# Side-chain replacements in a minibinder for proline–tRNA ligase

The target is proline–tRNA ligase from Nitrosopumilales, the enzyme that attaches proline to its tRNA. The sequence used here may represent just one domain.

Target sequence: MHVDKRNQLTPGFKFHDWELRGIPLRVELGPKDIAKQKVVLVKRHSRQKIDVPLDKLENEVVSVLDTIQKELFEAAKKLLSQMTLKVSDYDQFKSKIEEGGFFEAHWCGNQKCEEKIKEETGADIRVIPFDSKNSDGKCIFCKSQSVSNVILARGY

The starting design is a 76-residue minibinder: QPPAEFVVYKDANGKVWLDLYIASYATDRQIAIAFRGLAGFIEMYERKGAAYMESLSDAELRRISERLNEAFRRAQ

A model of the two together, with the target as the first chain:
């Protein structure tokens, strides 16, 4: 059975948590910066400013862009975690999903369990992006050995 | 939105600044090309001097921006 990763994420995915898109880095250069042979890098998302000597600029900008990508990814992970309630009891899950939200649970990978959960609660299964193996828990539905840790949430 | 964009302008005190906006999707090659433009601006500024640069009109500064951005587009 092949799990299609294109269906992994819930509404939090709309914050582009695994892609750094359109977030600008600005290089500022004024007369004092020219005299000091440096620039100021400004990270738009954090408003952090970093003085960078001209002779280190290319390497530092590449490093800063990579750091920005990692920071946004970790922030999206933190946001998803903060919006997600861990559940292991199916009856508890069914009760709480009536109020909406995101639920982290173990799943055995069986399509029959996925279909039953969808039928009974309307929730869809999304595999967690970091793709860690989770064999130490039990499926939220059938209690057999888990092969995946997943996010459960209704539709859109 | 282009991968890199130059804006040359005067602040309220008449000092000339360059802002270079770099998109998150800019490739290493595009960044290197943009920095060649930045280096060219610095060389011009040092050669002409602050007084000359501060004497330029907003229209003249806009034309410098246009030349930097055109050079970027042609090189990428």
């Amino acid at each position: 059975m092949h799990v299609d990763k294109r269906n992994q994420l819930t509404p939090g995915f709309k914050f582009h948590d695994w892609e750094l898109r359109g977030i600008p880095l600005r290089v500022e250069l004024g007369p004092k910066d020219i005299a000091k042979q440096k620039v100021v890098l400004v990270k738009r998302h954090s408003r952090q400013k970093i003085d960078v000597p001209l002779d280190k600029l290319e390497n530092e900008v590449v490093s800063v862009l990579d750091t920005i990508q990692k920071e946004l990814f970790e922030a999206a992970k933190k946001l998803l975690s903060q919006m997600t309630l861990k559940v292991s009891d199916y009856d508890q899950f069914k009760s709480k999903i009536e109020e909406g939200g995101f639920f982290e649970a173990h799943w055995c990978g069986n399509q029959k369990c996925e279909e039953k959960i969808k039928e009974e609660t309307g929730a869809d299964i999304r595999v967690i992006p970091f793709d860690s193996k989770n064999s130490d828990g039990k499926c939220i539905f059938c209690k057999s050995q888990s092969v995946s840790n997943v996010i459960l949430a209704r539709g859109y | 939105q282009p991968p890199a964009e130059f804006v040359v302008y005067k602040d309220a005190n008449g000092k000339v600044w360059l802002d270079l906006y770099i998109a998150s999707y800019a490739t290493d090659r595009q960044i290197a090309i943009a920095f060649r433009g930045l280096a060219g601006f610095i060389e011009m500024y040092e050669r002409k001097g602050a007084a000359y640069m501060e004497s330029l009109s907003d229209a003249e500064l806009r034309r410098i921006s246009e030349r930097l951005n055109e050079a970027f587009r042609r090189a990428q």

The site on the target consists of a strand running from L25 to L29, the loops at either end, and neighbouring helices that carry I34, L54, L57, V61 and L65. The binder's second strand lies alongside the target strand, with binder L18, L20 and I22 making backbone hydrogen bonds to target L29, V27 and L25, respectively. The binder's first helix covers the adjoining surface.

All structures and binding outcomes here come from prediction, and none has been measured. Each mutant is built from the best design so far and compared with it.

## F41G

Replacing binder F41 with glycine causes a large predicted loss. The phenylalanine, in the first helix, rests against target L29, whereas the mutant cannot be placed reliably on the target. Glycine removes that nonpolar cover and also favors helices poorly, and either effect could contribute. F41 stays.

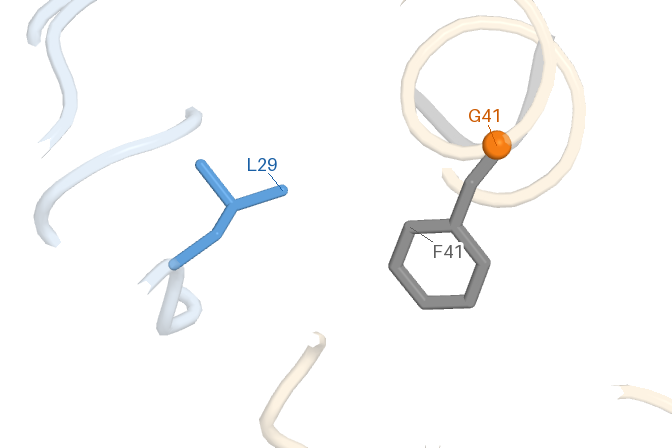
F41G is overlaid on the earlier pose near target L29, with the old side chain gray, the new one orange and target residues blue. The close-ups each come from a single predicted structure, whose polar contacts are dashed; the discussion ignores those that don't recur across predictions.

## A23S, I31V and F41Y

With A23S, I31V and F41Y together, predicted binding is essentially unchanged. In a binder loop, S23 grazes target G22, P24 and L65, where alanine grazed I23. In the helix, I31 lies against target V61 and L65, while the shorter valine only just reaches V61. Y41 keeps the contact with target L29. The set seems tolerated but is not adopted.

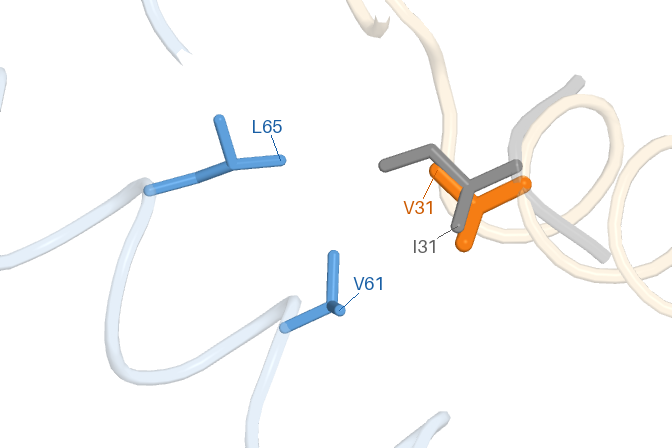
Binder I31V is shown beside target V61 and L65.

## V16L, L18I and E46A

The mutant carrying V16L, L18I and E46A is far less likely to bind, by the model, and has no dependable pose. Binder V16 originally skims target L29, G30 and P31, and L18 pairs with L29. Binder E46 touches target I34 and hydrogen-bonds to Q37, a bond that alanine's side chain cannot make. Reshaping the strand or shortening residue 46 could be responsible, and all three replacements are dropped.

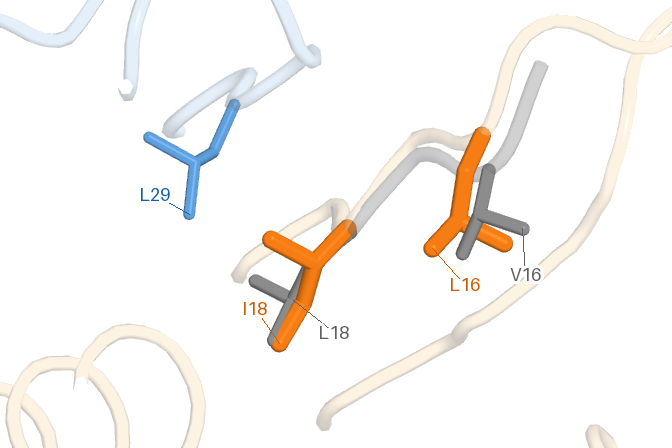
Binder L18I and V16L are overlaid on the earlier pose near target L29.

## D19N, I22D and F41L

Combining D19N, I22D and F41L makes the modelled interface deteriorate sharply, leaving no reliable placement. Asparagine would remove the like-charge pairing of binder D19 with target E28. However, aspartate puts a charge where binder I22 meets the nonpolar target L65, and leucine takes away the ring that covers target L29. The misplaced charge is a plausible cause, though it is not tested alone.

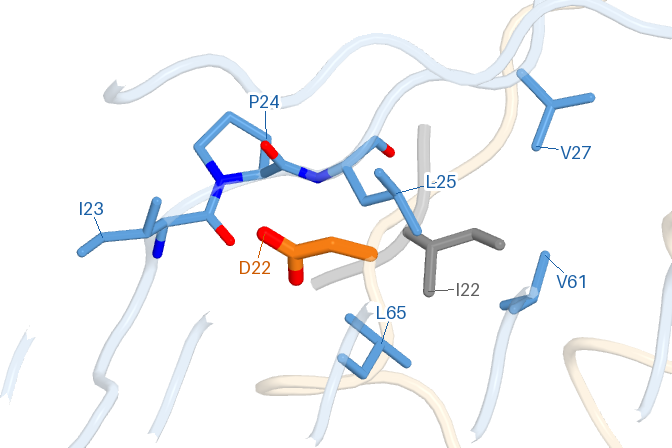
Binder I22D is overlaid on the earlier pose among target L25, V27, V61 and L65.

## L20M

L20M leaves the prediction about where it was. Like leucine, methionine in this binder strand position keeps both the backbone hydrogen bond and the side-chain contact with target V27. A flexible nonpolar chain of similar size apparently does the same job, and L20 is retained.

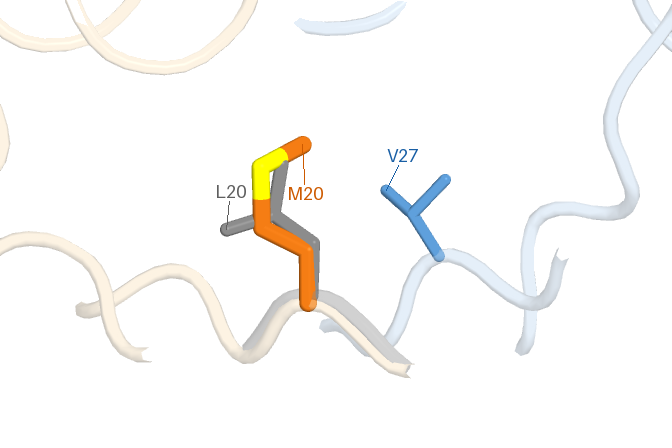
Binder L20M is shown at target V27, with the old binder laid onto the new pose.

## Y21T

Predicted binding is weaker with Y21T. The tyrosine on the binder's pairing strand leans on target R26. Threonine still meets R26 and adds target I23, but binder L18 loses its side-chain contact with target L29. A short, partly polar residue may seat the strand less well, even though it touches another neighbour. Y21 stays.

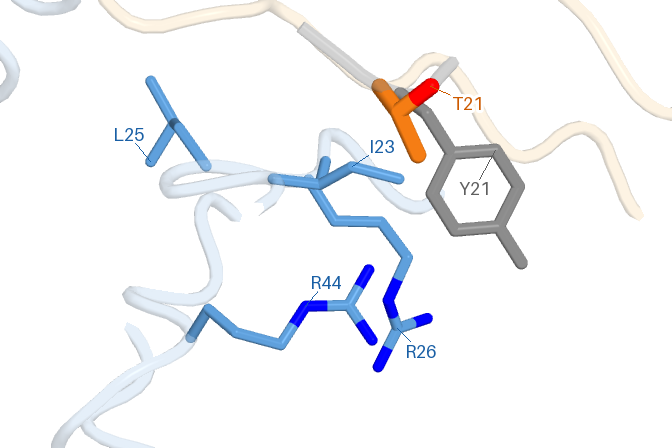
Binder Y21T is shown with target I23, L25, R26 and R44.

## L20V, I22L and Y45K

L20V, I22L and Y45K together produce a large predicted loss, and the model finds no convincing complex. Valine shortens the binder side chain facing target V27, and leucine moves the branch point of the one facing L65. Lysine substitutes a charged chain for the ring that lies on target P31 and I34. Three nonpolar contacts are altered at once, so their effects cannot be separated.

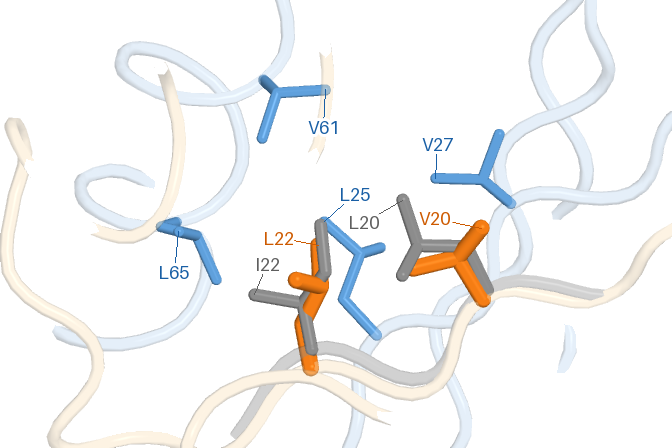
Binder I22L and L20V are overlaid on the earlier pose near target L25, V27, V61 and L65.

## F41Y

On its own, F41Y makes no appreciable difference to the modelled interface. Tyrosine sits against target L29 just as phenylalanine does. Considered alongside the glycine mutant, this suggests that the ring is what matters at binder position 41 and that the hydroxyl adds little. F41 is kept.

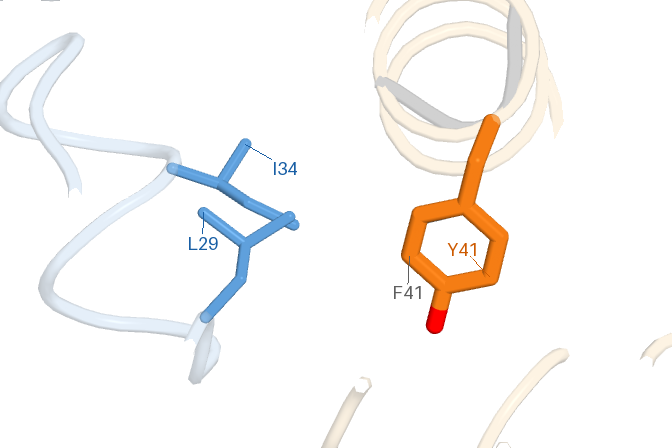
Binder F41Y is shown beside target L29 and I34.

## L38Y

L38Y makes the design much less likely to bind, by the model. Binder L38 points from the first helix toward target V27, L29, V39 and L57, touching each only lightly. With tyrosine there, no trustworthy pose emerges. The rigid ring and its hydroxyl probably do not fit this nonpolar recess, so light contact need not mean spare room.

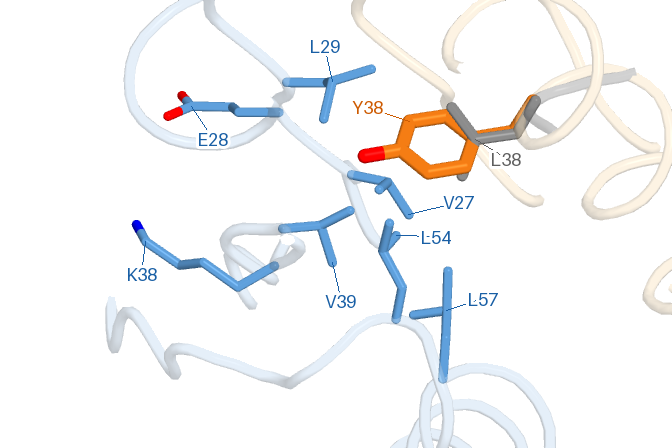
Binder L38Y is overlaid on the earlier pose among target V27, L29, V39, L54 and L57.

## D28K

The modelled interface improves with D28K. In the binder's first helix, aspartate hardly reaches target V62, whereas lysine lies against it. Binder Q1 also gains a contact with target I23. Lysine has a long hydrocarbon stem, which probably covers the valine while leaving the charged tip in water. This mutant becomes the best design so far, and K28 is carried forward.

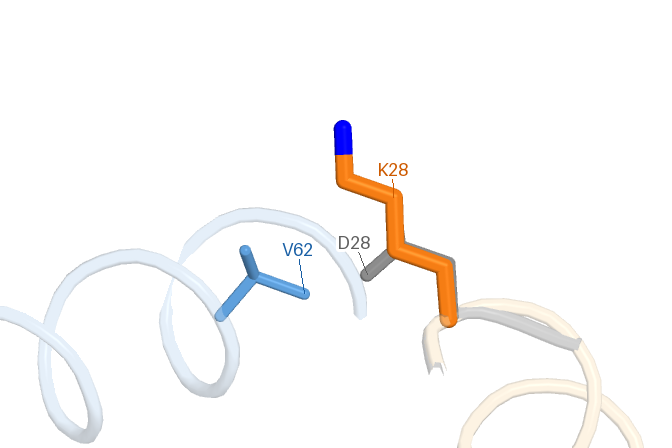
Binder D28K is shown at target V62, with the old binder laid onto the new pose.

## A12L, L38E and E46Y

A large predicted loss follows A12L, L38E and E46Y, with no credible docking. Binder A12 is a loop residue without a steady target contact. L38 now rests on target L29, so glutamate would bring a charge into nonpolar surroundings. Tyrosine also displaces the E46 side chain that hydrogen-bonds to target Q37. Burying the charge looks costly, but the combination cannot prove it.

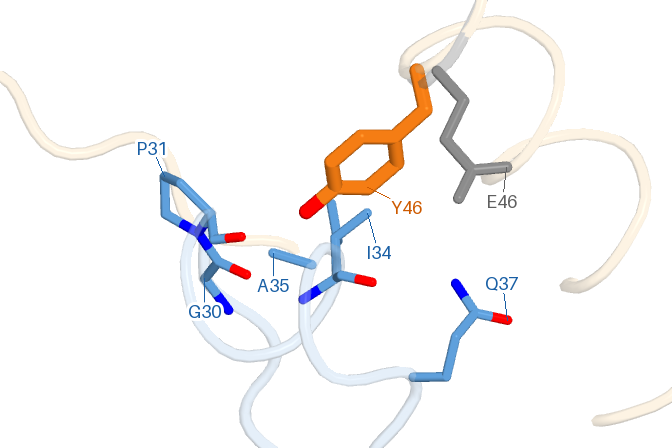
Binder E46Y is overlaid on the earlier pose near target P31, I34 and Q37.

## A32M

With A32M, the modelled interface deteriorates. Alanine in the binder helix only brushes target E58. Methionine makes fuller contact, while a hydrogen bond between binder Q1 and target R21 disappears. A nonpolar chain may gain little against a charged glutamate, though the contacts do not clearly explain the result. A32 stays.

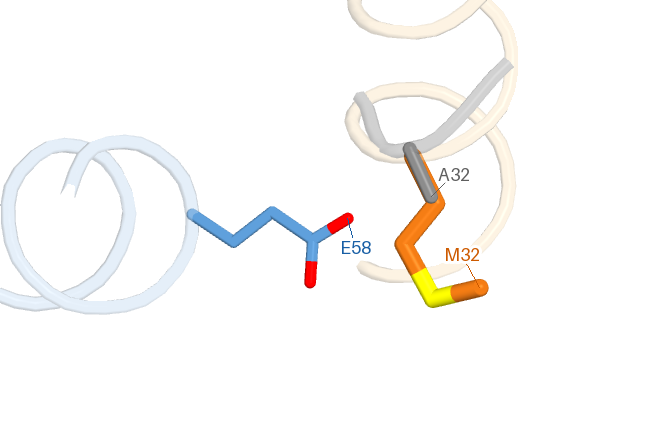
Binder A32M is shown beside target E58.

## E5Y, V16M and L38Y

Predicted binding is far weaker for E5Y, V16M and L38Y, and the binder's position becomes uncertain. Tyrosine cannot keep the salt bridge from E5, in the binder's first strand, to target R21. Methionine lengthens the binder residue near target L29, G30 and P31. L38Y has already caused a large predicted loss alone and could account for this one, so little is learned about the other two.

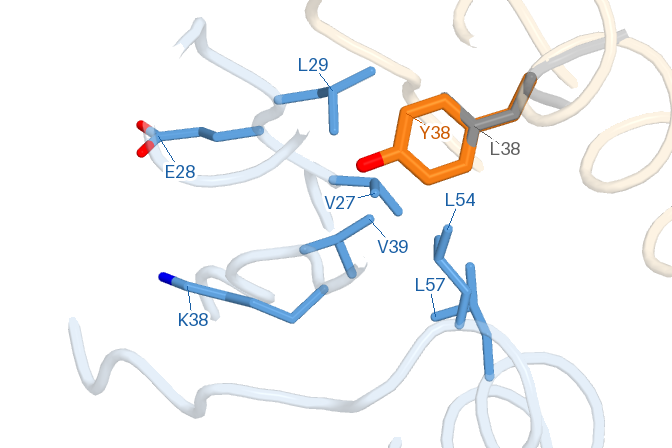
Binder L38Y is overlaid on the earlier pose near target V27, L29, V39 and L57.

## D58N

D58N brings neither a predicted gain nor a loss. The position lies in the binder's third helix, and neither aspartate nor asparagine holds a steady contact with the target. Removing a charge there appears immaterial, and D58 remains.

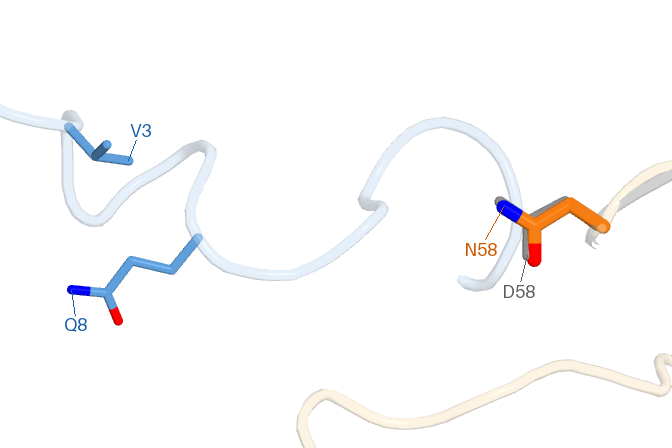
Binder D58N is shown with target V3 and Q8.

## E5K, Y21L and F35M

E5K, Y21L and F35M together give a predicted gain. Binder K5 gives up the salt bridge to target R21. L21 keeps the contacts with target I23 and R26 that tyrosine makes in the best design so far, but loses W18. In the helix, M35 keeps target L57 and E58 while releasing V61.

Elsewhere, binder I22 gains target V61, binder I31 gains V62, and binder S24 forms a backbone hydrogen bond to Q69. Binder Q1 loses its contacts with target R21 and I23. The slimmer side chains may let the binder settle closer to the target helix, but no single replacement can be credited. All three are carried forward in the new best design so far.

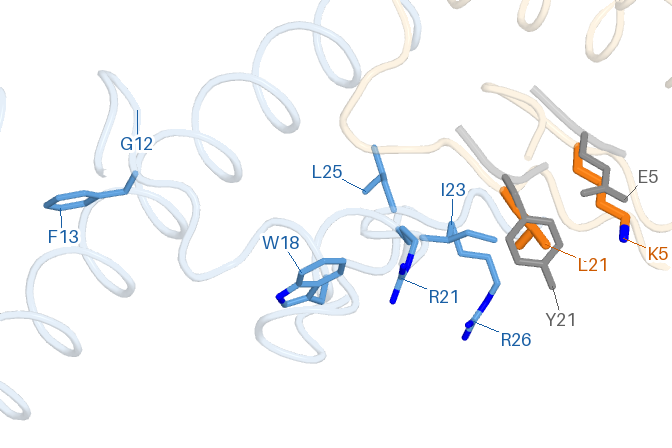
Binder Y21L and E5K are shown with target W18, R21, I23 and R26.

## I22L, S24I and I31H

The modelled interface deteriorates greatly with I22L, S24I and I31H. Binder L22 preserves the pairing with target L25 and the contact with V61. In the loop, I24 touches target P24 and Q69 but lacks the hydrogen bond to Q69. The more polar H31 meets target V61 and L65 instead of V61 and V62. Binder K28 also leaves V62, while D19 gains a salt bridge to target R26. A poorer fit along the target helix may outweigh that bridge, and the set is discarded.

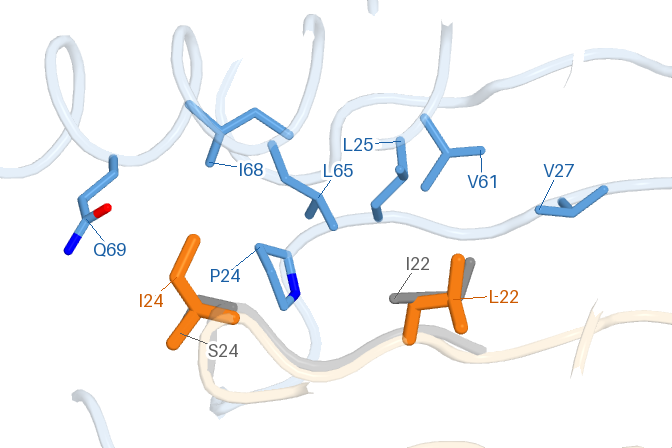
Binder I22L and S24I are shown near target P24, L25, V61, L65 and Q69.

## K15Y, L20G and I22K

With K15Y, L20G and I22K, the design is far less likely to bind, by the model, and finds no settled position. Tyrosine replaces the binder lysine lying on target P31. Glycine strips away the side chain covering target V27 and loosens the strand, while lysine brings a charge toward target V61. Backbone pairing probably needs support from nonpolar side chains, although the individual effects are unresolved.

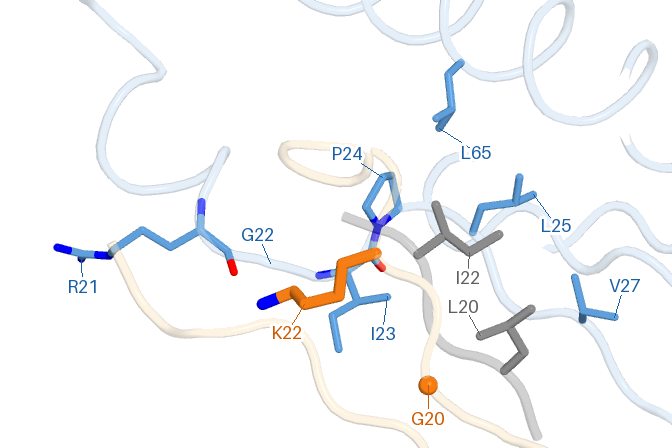
Binder I22K and L20G are overlaid on the earlier pose near target L25, V27 and L65.

## W17Y, K28F and F41L

W17Y, K28F and F41L result in weaker predicted binding. Binder W17 lies on target L29 and G30, whereas tyrosine meets E28, G30 and P31. F28 still touches target V62, but L41 has no steady contact, so two aromatic contacts with target L29 are gone.

Binder L18 gains target I34, and D19 gains a contact with E28 and a salt bridge to R26. Meanwhile, binder I42 loses I34, and S24 loses its bond to Q69. Uncovering L29 is one reasonable explanation, and the set is not kept.

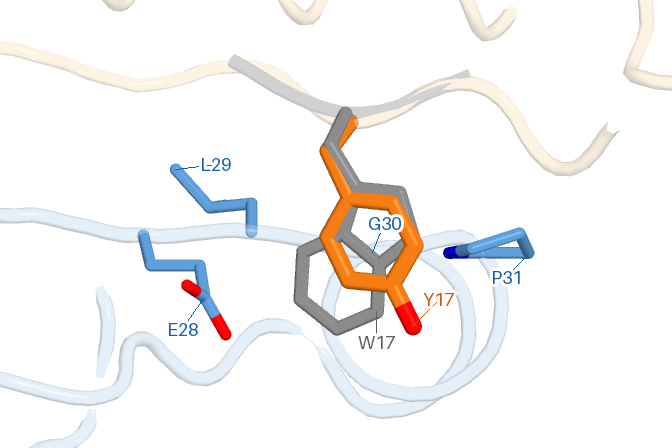
Binder W17Y is shown near target E28, L29, G30 and P31, with the old binder laid onto the new pose.

## L18M

Predicted binding holds roughly steady with L18M. Methionine in the binder strand keeps the backbone hydrogen bond to target L29 but loses leucine's side-chain contact with it. That contact seems dispensable while the neighbouring residues remain in place. L18 is retained.

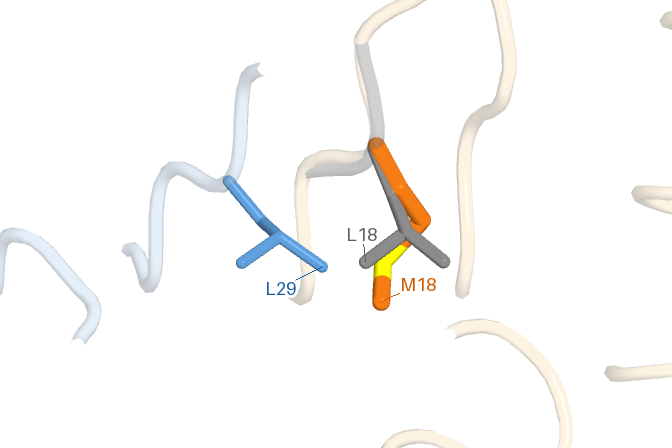
Binder L18M is shown at target L29, with the old binder laid onto the new pose.

## What the predictions favor

The best design overall carries E5K, Y21L, D28K and F35M. Its modelled interface is confident, and its predicted binding is much stronger than that of the starting design.

Final sequence: QPPAKFVVYKDANGKVWLDLLIASYATKRQIAIAMRGLAGFIEMYERKGAAYMESLSDAELRRISERLNEAFRRAQ

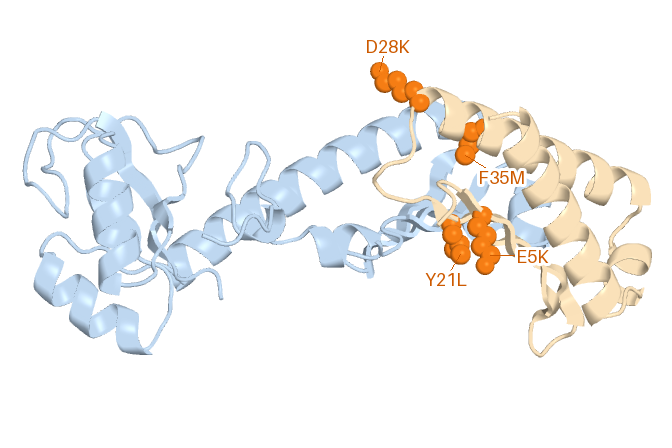
The final complex has the target in pale blue, the binder in pale orange and the side chains that differ from the start as orange spheres.

The predictions favor a binder strand that pairs with target L25, V27 and L29 through binder positions 22, 20 and 18. These carry nonpolar side chains: leucine or methionine at 18 and 20, and isoleucine at 22, where alternatives appear only in unfavorable combinations. Around target L29, the model favors phenylalanine or tyrosine at binder 41 and leucine at 38. Binder W17, I42, Y45 and E46 extend the interface across target L29, P31, I34 and Q37, though none is tested alone.

Along the target helix, lysine at binder 28 reaches V62 and is preferred to aspartate. Nonpolar I31 covers target V61 and V62, and S24 hydrogen-bonds to Q69. Binder L21 and M35 are favored as a set with K5, even without the salt bridge to target R21.

The replacements to avoid, by the model, are glycine at binder 41, tyrosine at 38, threonine at 21 and methionine at 32. Combined mutants also caution against charges at 22 or 38 and against removing the side chain at 20.